Reshaping a nanobody against a DddA-like deaminase

The starting design is a 117-residue nanobody resting against helices and nearby loops of a DddA-like double-stranded DNA deaminase toxin from Actinoalloteichus. Every verdict on binding is a prediction drawn from a modeled interface, so neither structures nor outcomes are measured.

Target sequence: MHGTHDPAPADEPPQGRPLPHPSNTPWEAAPGTGVAWVAWARDQLPERPRGRGQTTGIILGSSDGSGERMVSGHEPESDLAGLILATSDVFPEHRLRDLAIADVARHVETKLAVRQAEAGVTHTVVVLNNRMCDGLYGCTEAVAAILPRGFSMTVWEPGRSRPTIIEGKAT

Starting nanobody: EVQLVESGGGLVQPGGSLRLSCVGSGRIYLLSSTGWYRQAPGQEPEFLARITPLGRTEYADSVKGRFTISRDLAKSTVYLQMDYLKPEDTAVYYCNAFYPPTKENAWGQGTQVTVSS

This is the structural model for those sequences.
């Protein structure tokens, strides 16, 4: 039966089913537990001699507390992030804009933001073995431009006693 | 909002092939999963195939092996290749985009596919 009996055409067939995702674990830790988990995650992260090498992150999301690992670099998440950022006004017009987008799109936190949004996961926690990038084309702005409102990412940088919490701003 | 436009429907003989296209636009489209559904008169809508923003695919058992979903990110287009078409495939085919963060759906206008001799 066509939906011609309703006030508006009802061409809203059954919704597609999301594909399975590897994690379903709560993202916020209890007080005290988060500190111990962060310390453990820092101990698992590889060192970056002379500040060189890929950034590695450990994402809270495993029931055994081992966390999922992500590394910086080119992946499908970075391609998608680049497209999203290119169509956003998060970065000002500048002759280096395209290079800045290509660079920030490969960062762990940026790729995680894409994965988080695609999965519909409201809050994530990641511990990095590198500082987030600062300045005009910063990681915080990129993540906020990818995550929708109501979503957030908690980022622990090396040596910090408190995390950076990034609130989504995508509408 | 996400906006979707289907094309590629038409009349084809049994055993023939068609490729449907779904062009998407809008700010949240890039993070939306795109799927194909069909509905014949007097029937419930049927899920056919879906592709996620990161490229994972899912197919209904009824079309697995005959239908292939693919995408071109640069063109914001998702394709449904339909091979070995049967009269039972006659329906209006709809493109759908689902945005998991808000559970928002967008639908195209539909494109008619008719398989008959």
């Amino acid at each position: 039966m066509h939906g011609t009996h309703d006030p508006a055409p009802a061409d809203e067939p059954p919704q597609g089913r999301p594909l399975p995702h590897p994690s379903n674990t709560p993202w916020e830790a209890a007080p005290g537990t988060g500190v111990a988990w962060v310390a453990w995650a820092r101990d698992q992260l590889p060192e970056r001699p002379r500040g060189r090498g890929q950034t590695t992150g450990i994402i809270l999301g495993s029931s055994d507390g081992s966390g999922e690992r992500m590394v910086s670099g080119h992946e499908p998440e970075s391609d998608l992030a680049g497209l999203i950022l290119a169509t956003s006004d998060v970065f000002p017009e500048h002759r280096l804009r395209d290079l800045a987008i290509a660079d920030v799109a490969r960062h762990v936190e940026t790729k995680l933001a894409v994965r988080q949004a695609e999965a519909g996961v409201t809050h994530t926690v990641v511990v990095l073995n590198n500082r987030m990038c600062d300045g005009l084309y910063g990681c915080t702005e990129a993540v906020a431009a990818i995550l929708p409102r109501g979503f957030s990412m908690t980022v622990w940088e090396p040596g910090r006693s408190r995390p950076t919490i990034i609130e989504g701003k995508a509408t | 909002e996400v906006q979707l436009v289907e094309s590629g429907g038409g009349l084809v003989q049994p055993g023939g092939s068609l490729r449907l296209s779904c062009v998407g636009s809008g700010r949240i489209y890039l993070l939306s999963s795109t799927g194909w559904y069909r509905q014949a008169p007097g029937q419930e809508p049927e899920f056919l195939a879906r592709i996620t923003p990161l490229g994972r695919t899912e197919y209904a058992d009824s079309v697995k092996g005959r239908f292939t979903i693919s995408r071109d990110l640069a063109k914001s287009t998702v394709y449904l290749q339909m091979d070995y078409l049967k009269p039972e495939d006659t329906a209006v085919y709809y493109c759908n985009a689902f945005y998991p963060p808000t559970k928002e759906n967008a639908w195209g206008q539909g494109t008619q596919v008719t398989v008959s001799s």

Numbering runs sequentially along each chain. In the binder's CDR1 loop, L30 and L31 cover a hydrophobic target patch of L80, L83, I84 and A117. In CDR2, T52, P53, L54 and R56 gather around target E118, while CDR3 contributes P100 and P101. Each round alters the template, the best design so far.

What comes of changing L to W at position 31, R to F at 50, P to G at 53 and F to G at 98? The variant scores far below the template. Binder L31 lies against target I84 and A117, and P53 against E118, while the other two lack steady contacts. Tryptophan may crowd the patch and glycine may loosen CDR2, but with no reliable pose, the cause is uncertain.

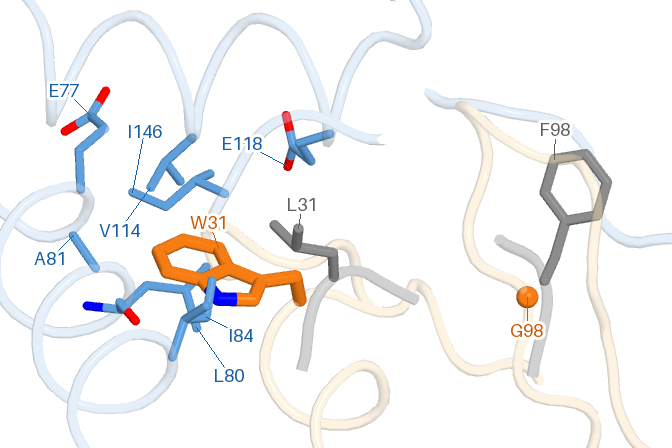
L to W at 31 and F to G at 98, overlaid on the earlier pose, with old side chains gray, new ones orange and target residues, including I84 and E118, blue. These views use one predicted model apiece and draw its polar contacts as dashes; the description keeps to bonds found in a majority of the models.

How does N to L at position 105, in CDR3, fare? It scores about level with the template, which stays. The pose shifts, but neither side chain holds a lasting target contact.

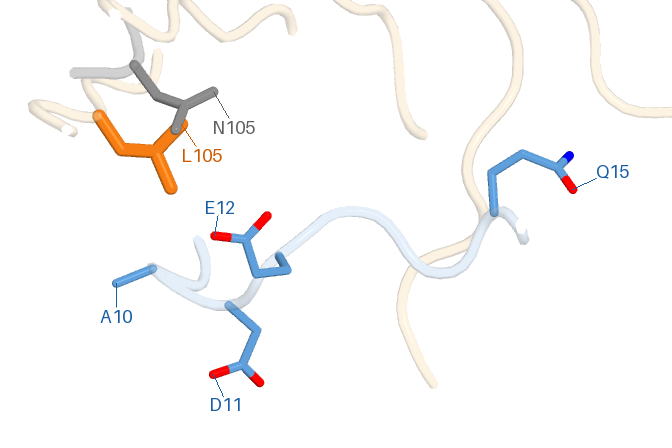
N to L at 105, with target A10, D11, E12 and Q15.

What about R to S at position 27, L to M at 31, R to Q at 50 and E to Y at 58? Together they are expected to reduce affinity. Binder R27 hydrogen-bonds to the backbone of target T171, which serine may be too short to reach, and flexible methionine may fit the patch less snugly. The CDR2 positions 50 and 58 have no steady contacts to lose. The variant's placement is uncertain, and no single change can be blamed.

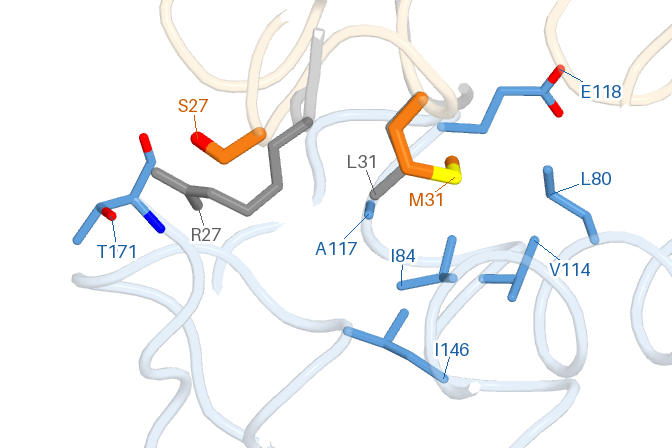
L to M at 31 and R to S at 27, with target I84, A117 and T171.

What follows from L to T at position 54, R to A at 56, Y to E at 99 and P to L at 100? This set lands far below the template, without a dependable pose. Binder L54 nestles against target P76, E77 and E118, and R56 forms a salt bridge with E118. Losing that packing and charge pairing could explain the drop, though the two CDR3 changes may contribute.

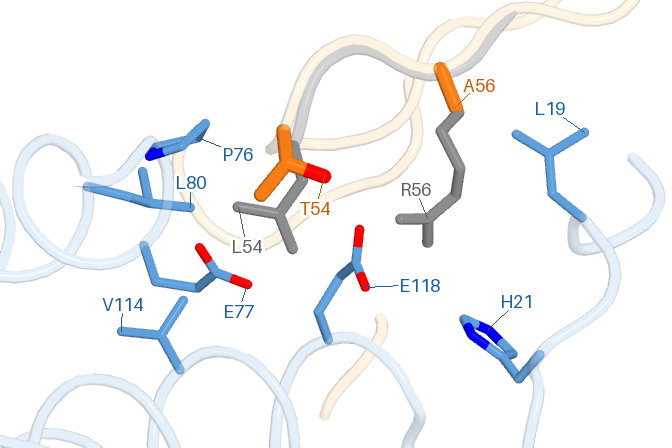
L to T at 54 and R to A at 56, overlaid on the earlier pose, with target P76, E77 and E118.

And P to I at position 53 alone? It is expected to reduce affinity sharply. The proline rests on target E118, while isoleucine cannot be placed with confidence. Proline's ring restricts the backbone, so it may hold CDR2 in a shape that fits the helix.

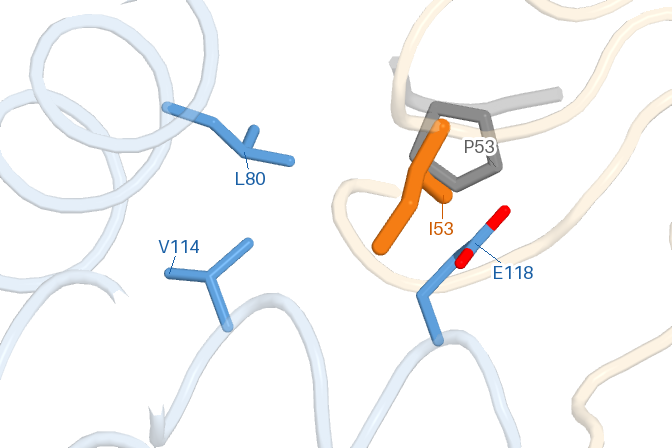
P to I at 53, with target L80, V114 and E118.

What does L to K at position 31 do? The design scores far below the template. No trustworthy pose emerges, but burying a charge where leucine meets target I84 and A117 is probably costly.

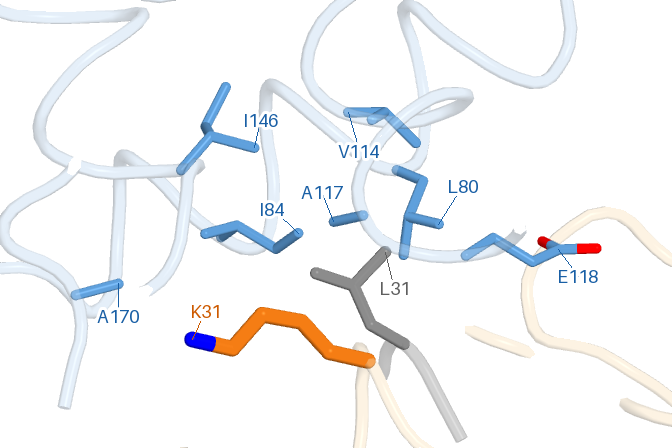
L to K at 31, with target L80, I84 and A117.

Where does Y to M at position 99, in CDR3, leave the design? It scores below the template, with an unsettled pose. Tyrosine only grazes target P148, so the contacts do not explain the loss.

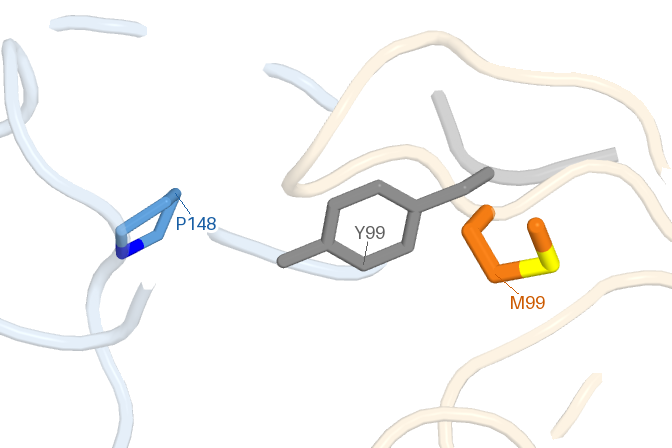
Y to M at 99, overlaid on the earlier pose, with target P148.

How about L to V at position 31? Affinity is expected to fall. Valine is hydrophobic but shorter than leucine, and may not reach target I84 and A117 as well, although the model is too uncertain to show this.

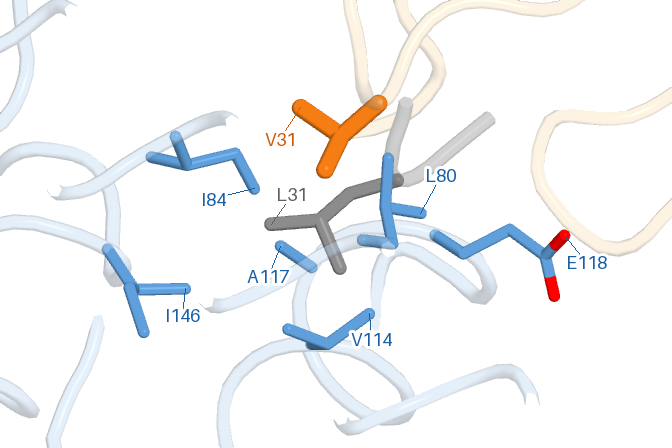
L to V at 31, with target I84, V114 and A117.

What happens with P to T at position 101? This round scores below the template. The CDR3 proline sits against target A117, P148 and F151, a nonpolar surface that plausibly suits its ring better than threonine's hydroxyl. The new contacts cannot be read reliably.

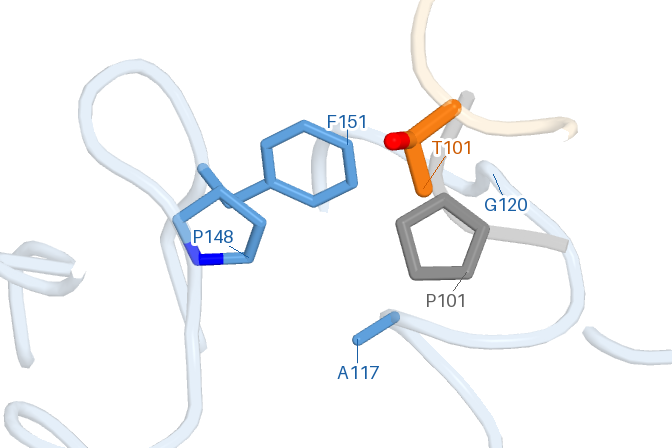
P to T at 101, with target A117, P148 and F151.

What is the effect of I to R at position 28, in CDR1? It is expected to enhance affinity, and the variant becomes the template. Isoleucine has no steady partner, whereas arginine hydrogen-bonds to the backbone of target T171, probably helped by its long reach. As the pose shifts, binder R27 gives up its own bond to that backbone, and framework residues L73 and W107 gain packing against target L80 and P14, respectively.

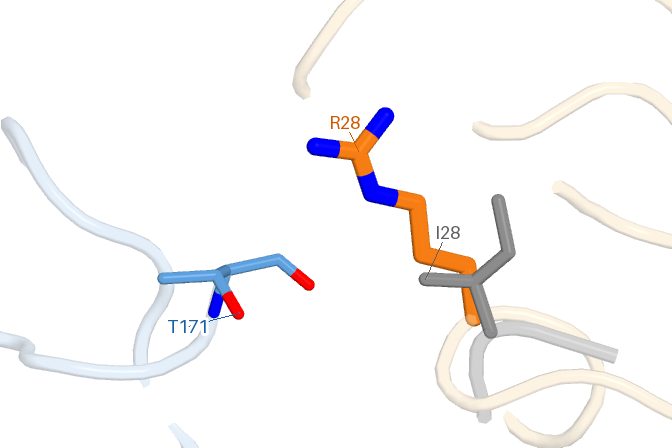
I to R at 28, with target T171.

How do L to H at position 30, T to R at 52, T to I at 57 and F to E at 98 fare together? They score above the template, and all are carried forward. Where threonine offered target E118 a hydrogen bond, R52 makes a salt bridge and also bonds to its backbone. Binder H30 keeps target L83 but lets go of L80 and I84, while I57 and E98 make no steady contact. The pose moves, bringing binder R27 onto target D89 and shedding some framework packing. The new charge pair is a plausible source of the gain, but it is not isolated.

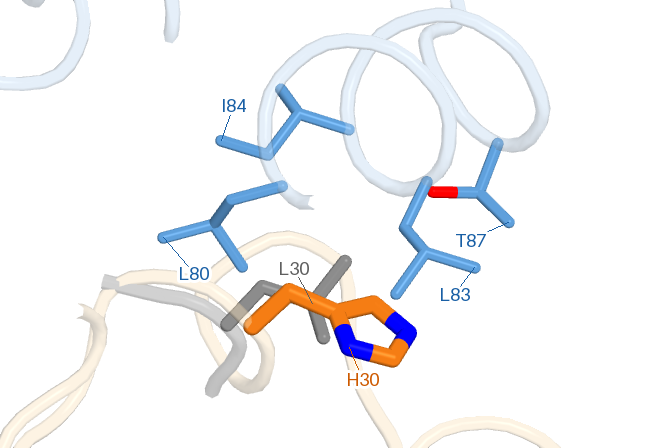
L to H at 30, with target L80, L83, I84 and T87.

What of L to Y at position 31? A large reduction in affinity is predicted. Leucine now touches target I84, A117 and E118, and tyrosine's ring may be too bulky for that space, though no firm pose confirms it.

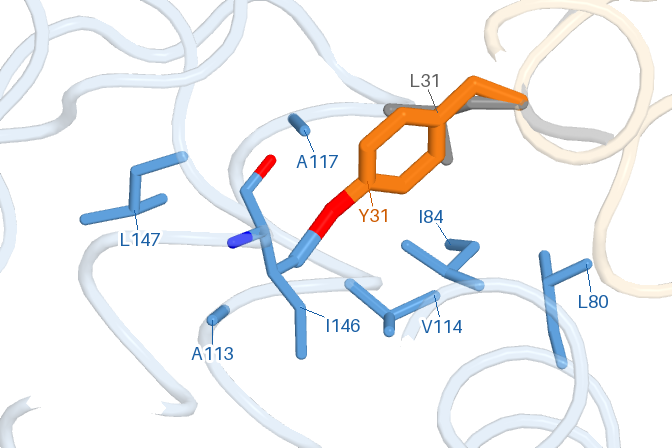
L to Y at 31, with target I84, A117 and I146.

Does P to S at position 100 matter? It scores above the template and is kept. Like proline, serine lies against target E118, and binder R52 loses its hydrogen bond to that residue's backbone. These contacts leave the gain unexplained.

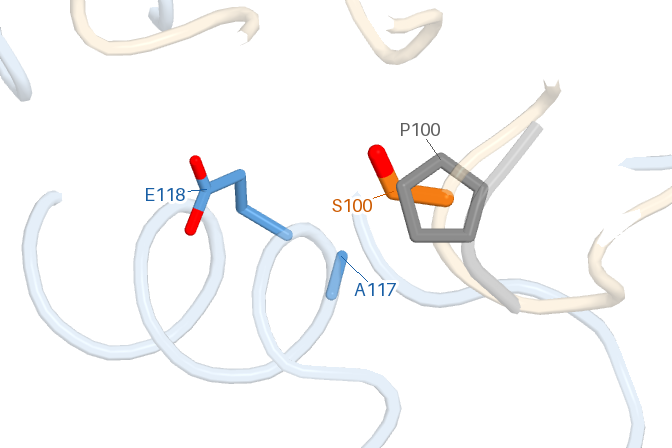
P to S at 100, with target A117 and E118.

How does L to I at position 31 compare? Predicted affinity is essentially unchanged, so leucine stays. Isoleucine meets the same target residues, I84, A117 and E118, and binder L54 gains a backbone hydrogen bond to E118. Matching leucine's size and hydrophobic character seems to be enough.

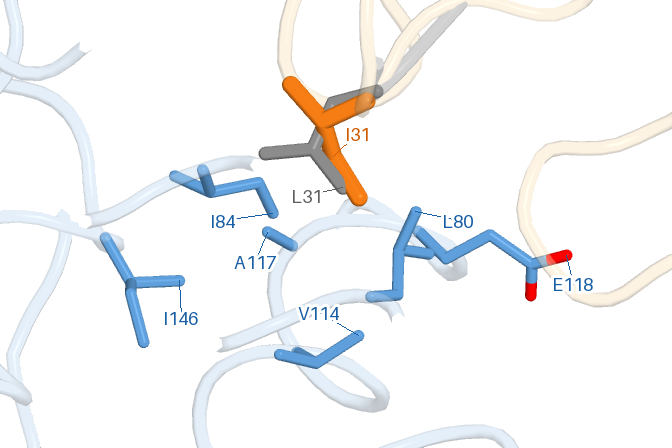
L to I at 31, with target I84, A117 and E118.

What results from H to L at position 30, R to S at 52, S to P at 100 and T to S at 102? The combination scores far below the template. In a shifted pose, binder L30 regains target L80 and I84, while S52 offers E118 a hydrogen bond in place of a salt bridge. Binder P100 still touches E118, and position 102 remains without a steady partner. Binder R56 recovers its salt bridge, but L31 and L54 lose some packing. Removing R52 and restoring proline may both contribute.

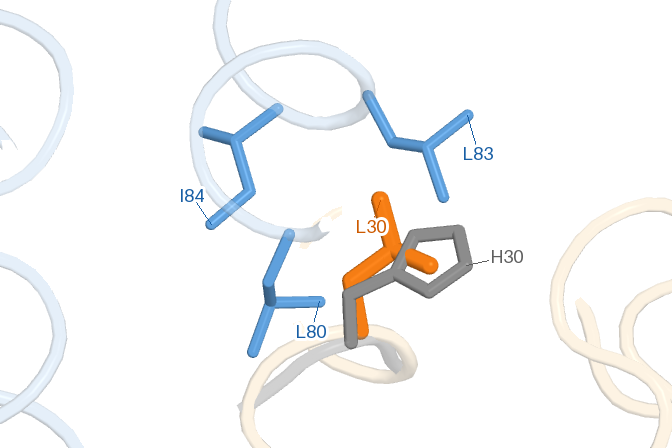
H to L at 30, with the old binder overlaid on the new pose beside target L80, L83 and I84.

The best design carries R28, H30, R52, I57, E98 and S100, and scores far above the start with a confidently modeled interface.

Its sequence: EVQLVESGGGLVQPGGSLRLSCVGSGRRYHLSSTGWYRQAPGQEPEFLARIRPLGRIEYADSVKGRFTISRDLAKSTVYLQMDYLKPEDTAVYYCNAEYSPTKENAWGQGTQVTVSS

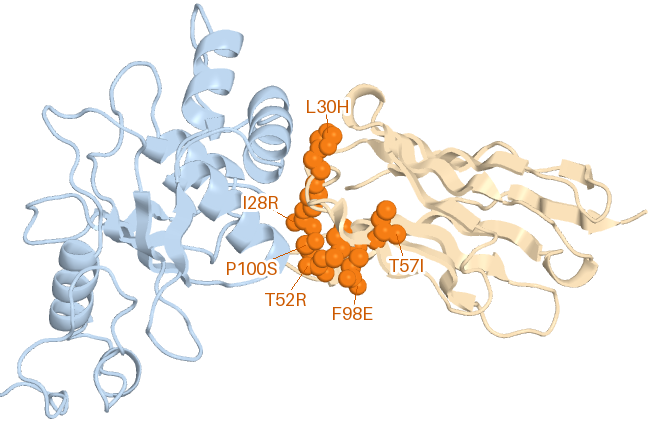
The final complex, with the target pale blue, the binder pale orange and side chains that differ from the start as orange spheres.

Against this target, the predictions favor surrounding its E118 with binder arginine at 52, proline at 53, leucine at 54 and serine at 100, although 52 and 54 are only tested alongside other changes. They also favor arginine at 28 to reach target T171, proline at 101 against target A117, P148 and F151, and keeping tyrosine at 99. At position 31, facing target I84 and A117, they favor leucine or isoleucine, and argue against shorter, charged or bulky aromatic side chains.